# Nanobody edits against a DUF2249 domain

The target is a DUF2249 domain-containing protein from Xanthomonadaceae. Its binding site is mostly helical, mixing charged residues with leucines.

Target sequence: MRIRLDLRHLPPPEPMERILDALSTLAPGQWLDASTPMRPLPLWSLLGRDGFAWRLLEDAPGHARMAIWQRGDAAASVSVEASAPP

Starting nanobody: EVQLLESGGGLVQPGGSLRLSCAASGRTSGLASMGWFRQAPGKGREFVATIYRVLGVTYYGDSVKGRFTISRDNSKNTAYLQMNSLRAEDTAVYYCAAALPASGPVSRPSAYAYWGQGTQVTVSS

Predicted starting complex, target first:
């Protein structure tokens, strides 16, 4: 199940705070589809250490869009692949 | 149904250090973050620091960055605030606070559903 967040209108550090809130309630089979105004490089390093997977869906000026889900969650992974750009 | 109990306050000289503890009890598994605010007489509550359970991300108020460090021990449901290089302006009652997910910006008191009773920190020569 996709949880969509468009955070491009929020000033730092609020986009990060909203992502952390959403991850705290992420259930099996769910994945977060987040849009931020800039690439959240510090987040990506933390995600890998704490058992999250992620994939960049869009990367343009003013728009970084990423999928985040629990590593090993097959249902979420399949759902992300079905929704990803070719 | 969450109770927060602070400890570690006291009197310290400028340049000294204190470590505050905040033990959480009750239904703590739903908390997204724990942190501290402080309030000096005649002033509003000032954001000090918070730490998220997910990924352990920390946030600090500008006046304490570089001097204070927040951490947590998940096995004890306890957050710690290490306060170094204390100054007279750090004198305040320090309140532990805990937030549920999606409750608003971490720097705002309204984001926090649970509060401790406060512990006094006095920095004086």
């Amino acid at each position: 199940m996709r949880i969509r967040l468009d955070l491009r209108h929020l000033p730092p550090p609020e986009p990060m705070e909203r992502i952390l809130d959403a991850l705290s309630t992420l259930a099996p089979g769910q994945w977060l589809d987040a849009s931020t105004p800039m690439r959240p490089l510090p987040l990506w390093s933390l995600l890998g250490r704490d058992g999250f997977a992620w994939r960049l869906l869009e990367d343009a000026p003013g728009h970084a869009r990423m999928a985040i889900w629990q590593r090993g969650d097959a249902a979420a992974s399949v759902s992300v692949e079905a929704s990803a750009p070719p | 149904e969450v109770q927060l109990l602070e400890s570690g306050g006291g009197l310290v000289q400028p340049g000294g250090s204190l470590r505050l503890s905040c033990a959480a009890s009750g239904r703590t598994s739903g908390l997204a973050s724990m942190g501290w605010f402080r309030q000096a007489p005649g002033k509003g509550r000032e954001f000090v620091a918070t730490i998220y359970r997910v990924l352990g991300v920390t946030y600090y108020g500008d006046s304490v960055k570089g001097r204070f460090t927040i951490s947590r021990d998940n096995s004890k449901n306890t957050a710690y605030l290490q306060m170094n290089s204390l100054r007279a302006e750090d004198t305040a009652v320090y309140y532990c606070a805990a937030a549920l997910p999606a409750s608003g910006p971490v720097s705002r008191p309204s984001a926090y559903a649970y509060w401790g009773q406060g512990t006094q920190v006095t920095v004086s020569s």

Numbering is sequential along each chain, not by antibody convention. Residues belong to the binder unless marked as the target's. All structures and outcomes here come from computation, not measurement. The starting design is the first running best.

## The loops around target E17 and D21

Problem 1. A32 (CDR1) grazes target D21 and S24. In CDR2, Y52 contacts target L20 and hydrogen-bonds to target D21, while Y59 meets target P13 and E17. P101 (CDR3) touches target T25. Is A32T/Y52K/Y59H/P101K predicted to bind more tightly than the running best?

Solution. No; predicted binding is far weaker, with no reliable pose. Trading rings for flexible lysines may cost fit, but no edit is isolated.

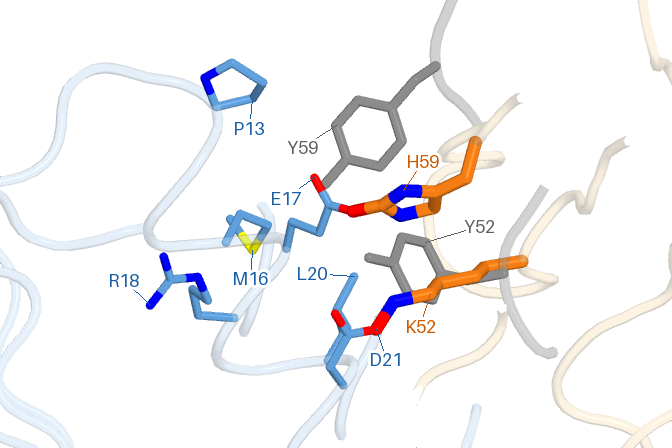
Y52K and Y59H near target E17, L20 and D21, with old side chains gray, new ones orange and target residues blue. The close-ups each come from a single predicted structure, whose polar contacts are dashed; the description keeps to bonds found in a majority of the models.

Problem 2. The backbone of G104 (CDR3) hydrogen-bonds to target R18. Where does G104E stand against the running best?

Solution. Ahead in predicted binding, so it is carried forward. The bond persists, and the backbone of A102 switches from target D21 to R18. Glutamate may complement the arginine's charge, although no salt bridge appears.

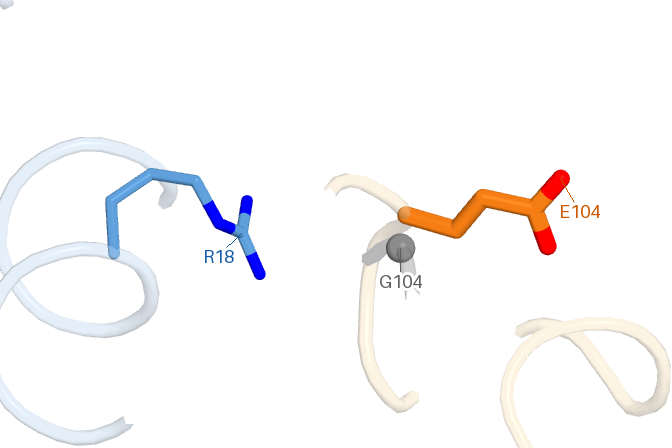
G104E beside target R18.

Problem 3. Y52 now rests against target E17 and L20. Is Y52F predicted to be beneficial, detrimental or neutral?

Solution. Strongly detrimental, with no dependable pose. Only a hydroxyl is removed, and the contacts do not explain so large a loss.

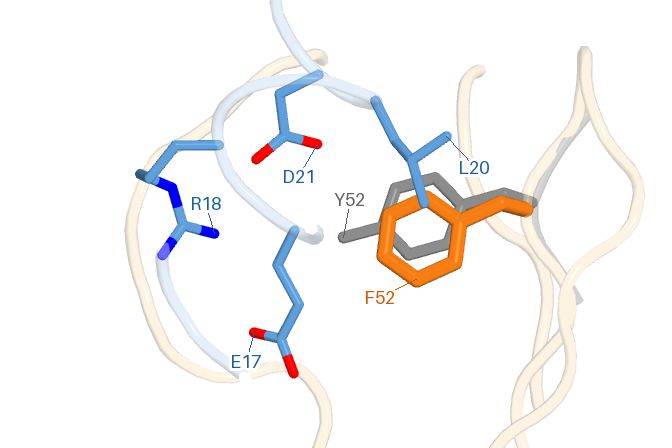
Y52F overlaid on the earlier pose, near target E17, L20 and D21.

Problem 4. Y59 lies against target P13 and E17. Is Y59L predicted to bind more tightly?

Solution. No, predicted binding is essentially unchanged, and the edit is not kept. Leucine reaches the same residues, suggesting that an aromatic ring is unnecessary here.

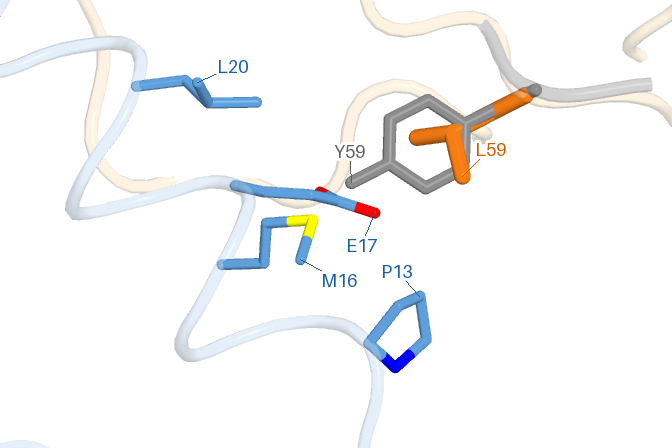
Y59L near target P13 and E17.

## The rim and the surface around target L20

Problem 5. A32 grazes target D21 and S24, and R53 hydrogen-bonds to the target S24 backbone. S103 brushes target R18, and P105 contacts target E14. Where does A32R/R53L/S103R/P105G stand?

Solution. Behind the running best in predicted binding. R32 and framework R72 gain salt bridges to target D21 and D50, respectively. However, L53 has no steady contact, R103 nears the like-charged target R18, and G105 only skims target E17. Y52 loses target E17, and Y59 loses target P13 and E17. These costs seem to outweigh the bridges.

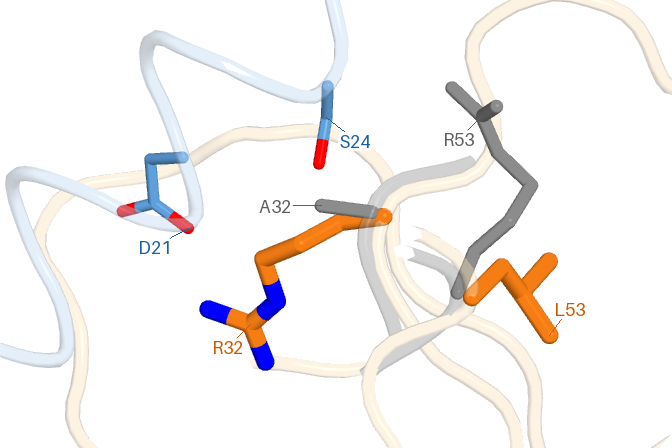
A32R and R53L near target D21 and S24.

Problem 6. Y52 contacts target E17 and L20, and Y59 contacts target P13 and E17. Which predicted label fits Y52F/Y59L: beneficial, detrimental or neutral?

Solution. Beneficial; both edits join the running best. Both positions keep their partners, V54 gains target L20, and A102 regains its backbone bond to target D21. Since neither edit helps alone, the pair may let the loops settle differently.

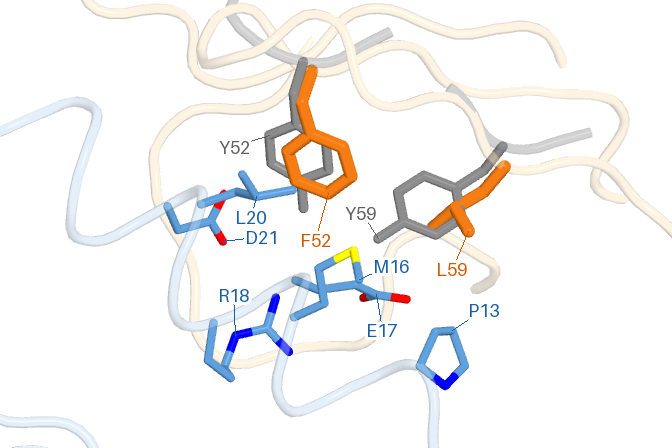
Y52F and Y59L near target P13, E17, L20 and D21.

Problem 7. F52 lies against target E17 and L20. Is F52G predicted to bind more tightly?

Solution. No; predicted binding is much weaker, and placement is uncertain. Removing the ring probably leaves a gap over target L20.

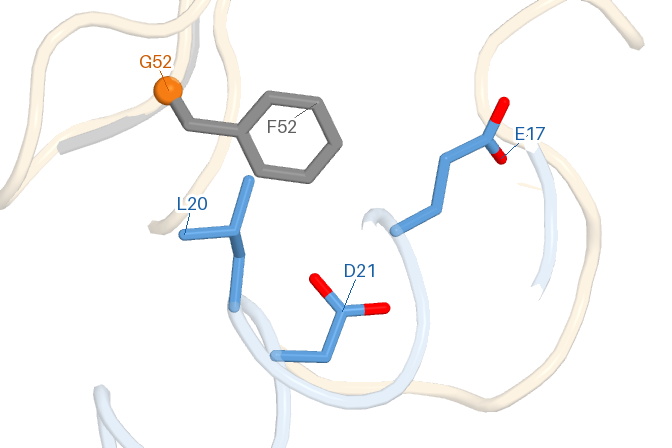
F52G overlaid on the earlier pose, near target E17, L20 and D21.

Problem 8. A32 grazes target D21 and S24, F52 covers target E17 and L20, S103 brushes target R18, and P105 meets target E14. Where does A32G/F52W/S103Y/P105V stand?

Solution. Far behind in the prediction, without a trustworthy pose. Larger rings may crowd the interface, though any of the edits could be responsible.

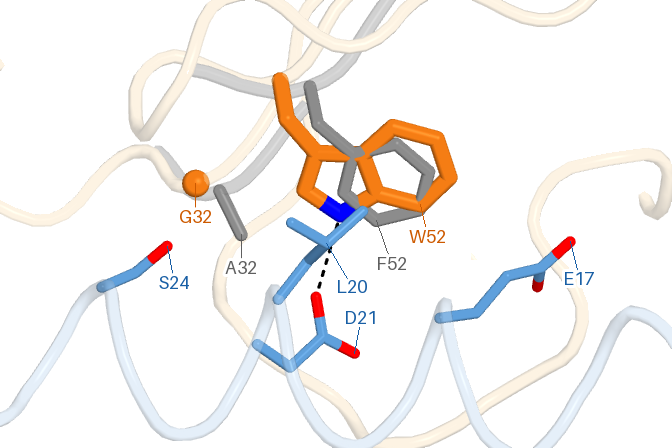
F52W and A32G near target E17, L20, D21 and S24.

## The patch around target L46 and D50

Problem 9. L55 (CDR2) contacts target L20, L46, L47, D50 and F52, and its backbone bonds to target R49. S103 brushes target R18, while R53 and L100 have no steady partners. Is R53K/L55A/L100V/S103K predicted to be beneficial, detrimental or neutral?

Solution. Beneficial, and all are carried forward. A55 keeps target L46 and D50, now bonding to the latter through its backbone. K103 lies against target R18 and takes over the backbone bond from E104. K53 skims target S24 and D50; V100 still lacks a partner. A32 settles against target D21, and V57 gains target M16. A smaller residue 55 may allow closer seating, but the credit belongs to the set.

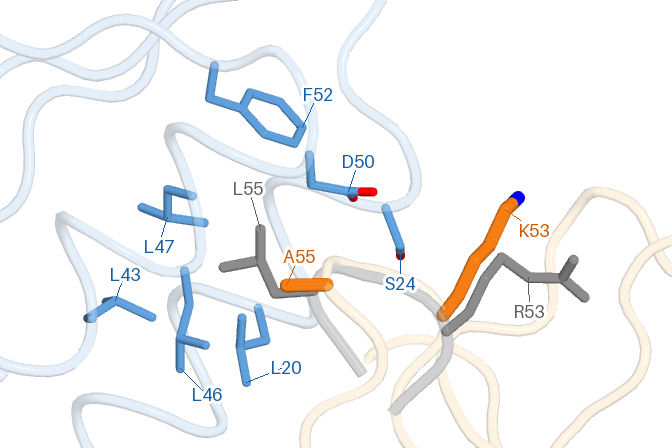
L55A and R53K near target S24, L46, L47, D50 and F52.

Problem 10. A55 touches target L46 and D50, with a backbone bond to the latter. Is A55S predicted to bind more tightly?

Solution. No; predicted binding is far weaker. The pose changes, and S55 hydrogen-bonds to target E17 instead. A hydroxyl probably suits the leucine-rich patch poorly.

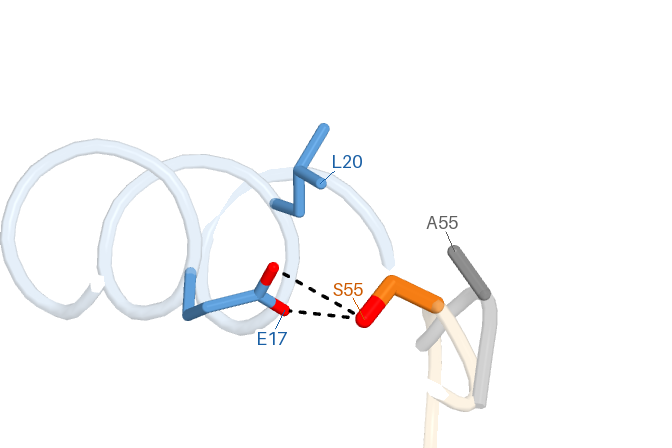
A55S near target E17 and L20, with the old binder overlaid on the variant's pose.

## The helix from target E14 to T25

Problem 11. P105 rests against target E14. Where does P105W stand?

Solution. Far behind in predicted binding, with no reliable placement. Tryptophan may be too bulky, or CDR3 may need proline's rigidity.

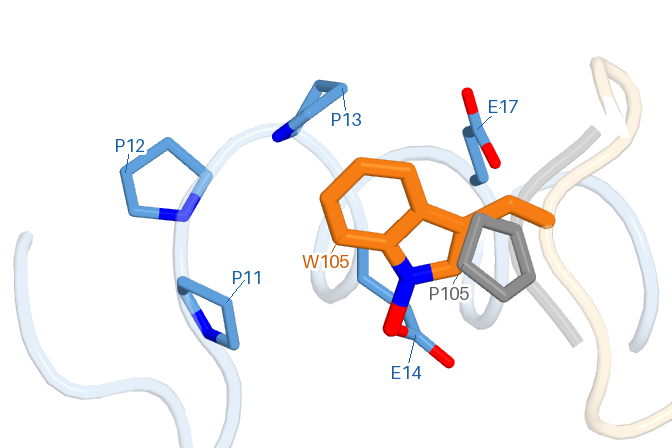
P105W near target P13, E14 and E17.

Problem 12. F52 contacts target E17 and L20, V57 target M16 and L20, and L59 target E17. A102 backbone-bonds to target D21. Is F52R/V57M/L59Y/A102P predicted to be beneficial, detrimental or neutral?

Solution. Strongly detrimental, leaving the pose unresolved. Plausibly, arginine suits target L20 poorly and proline, lacking a backbone NH, cannot bond to target D21. Neither is tested alone.

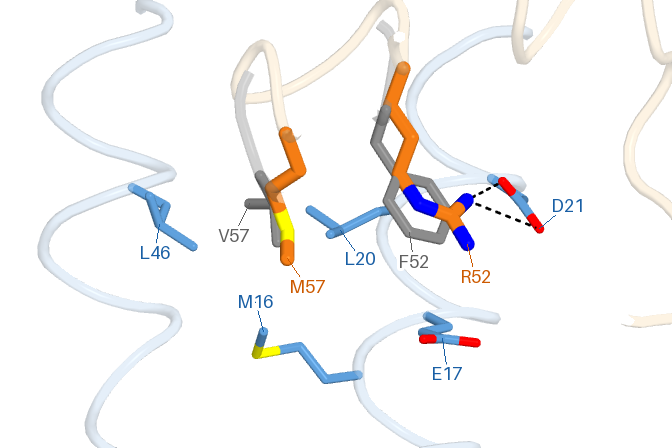
F52R and V57M near target M16, E17 and L20.

Problem 13. F52 covers target E17 and L20, K53 skims target S24 and D50, and P105 meets target E14. V54 nestles against target L20, L23, S24 and F52. Is F52Y/K53R/V54K/P105Y predicted to bind more tightly?

Solution. No; predicted binding is far weaker, without a convincing pose. Lysine in valine's largely nonpolar niche is one possible cause.

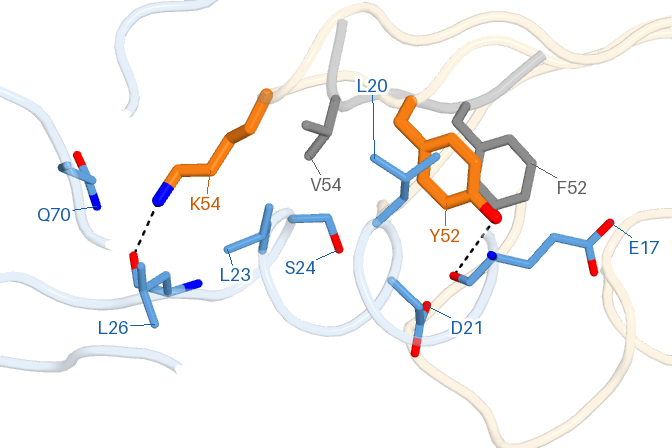
V54K and F52Y near target L20, L23 and S24.

Problem 14. F52 contacts target E17 and L20. V106 touches and backbone-bonds to target E17, while S33 and S110 lack steady partners. Where does S33L/F52Y/V106I/S110E stand?

Solution. Far behind in the prediction, with no settled pose. Added bulk might disturb the loops, but the contacts single out no cause.

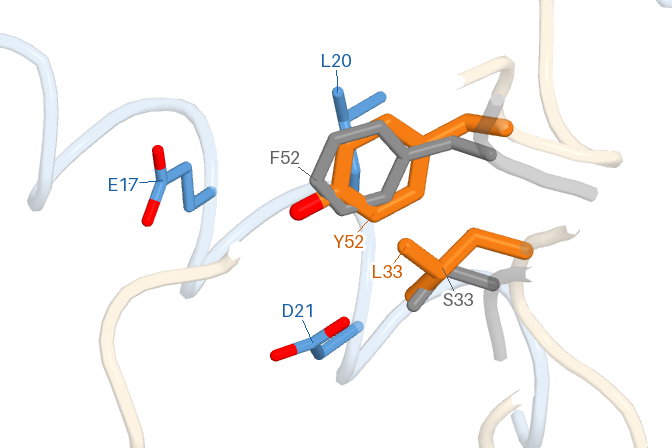
F52Y and S33L near target E17, L20 and D21.

Problem 15. F52 covers target E17 and L20, P101 meets target D21 and T25, and P105 target E14. V106 touches and backbone-bonds to target E17. Is F52Y/P101H/P105Y/V106N predicted to be beneficial, detrimental or neutral?

Solution. Strongly detrimental, with uncertain placement. Losing both prolines may loosen CDR3. F52Y recurs in these losses but is never isolated, and earlier designs accommodate tyrosine.

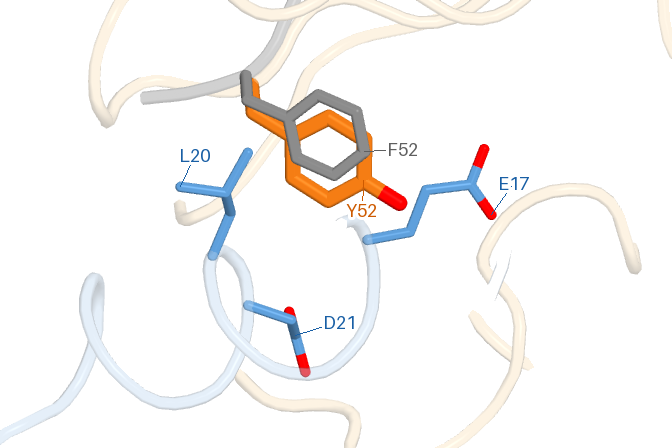
F52Y near target E17, L20 and D21.

Problem 16. P101 sits against target D21 and T25. Is P101T predicted to bind more tightly?

Solution. No; predicted binding is much weaker. T101 loses target T25 and only grazes target D21, suggesting that proline supplies both fit and loop shape.

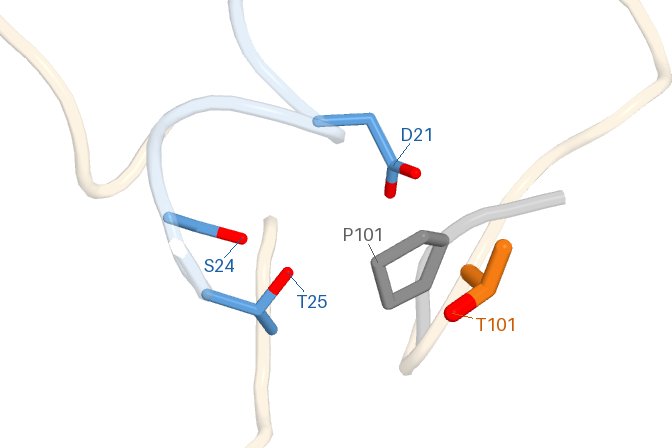
P101T near target D21, S24 and T25.

## The whole interface

The overall best comes from trial 9 and carries Y52F/R53K/L55A/Y59L/L100V/S103K/G104E. It is predicted to bind far better than the start, with moderate confidence in the interface.

Final sequence: EVQLLESGGGLVQPGGSLRLSCAASGRTSGLASMGWFRQAPGKGREFVATIFKVAGVTLYGDSVKGRFTISRDNSKNTAYLQMNSLRAEDTAVYYCAAAVPAKEPVSRPSAYAYWGQGTQVTVSS

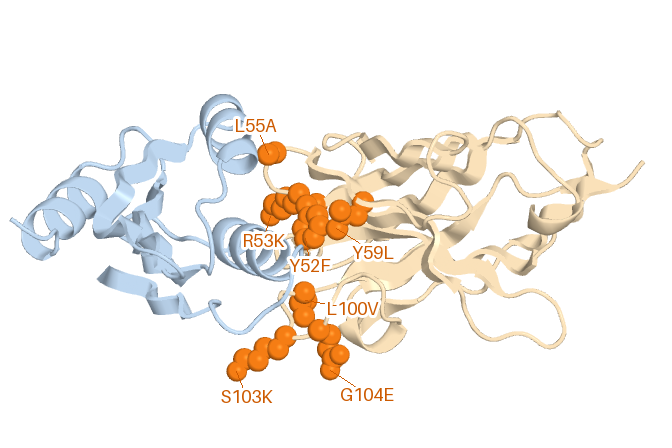
The final complex, with the target pale blue, the binder pale orange and side chains changed from the start as orange spheres.

The predictions favor nonpolar CDR2 side chains: F52, paired with L59, over target E17 and L20; V54 beside target L23 and F52; A55 at target L46; and V57 at target M16. In CDR3, they favor prolines at 101 and 105, against target T25 and E14, and backbone bonds from A102, K103 and V106 to target D21, R18 and E17. Glutamate at 104 helps when introduced alone.

They disfavor stripping the ring from 52, placing serine at 55, replacing either proline, and gaining salt bridges at the expense of existing fit. Positions 52 and 59 are best judged together.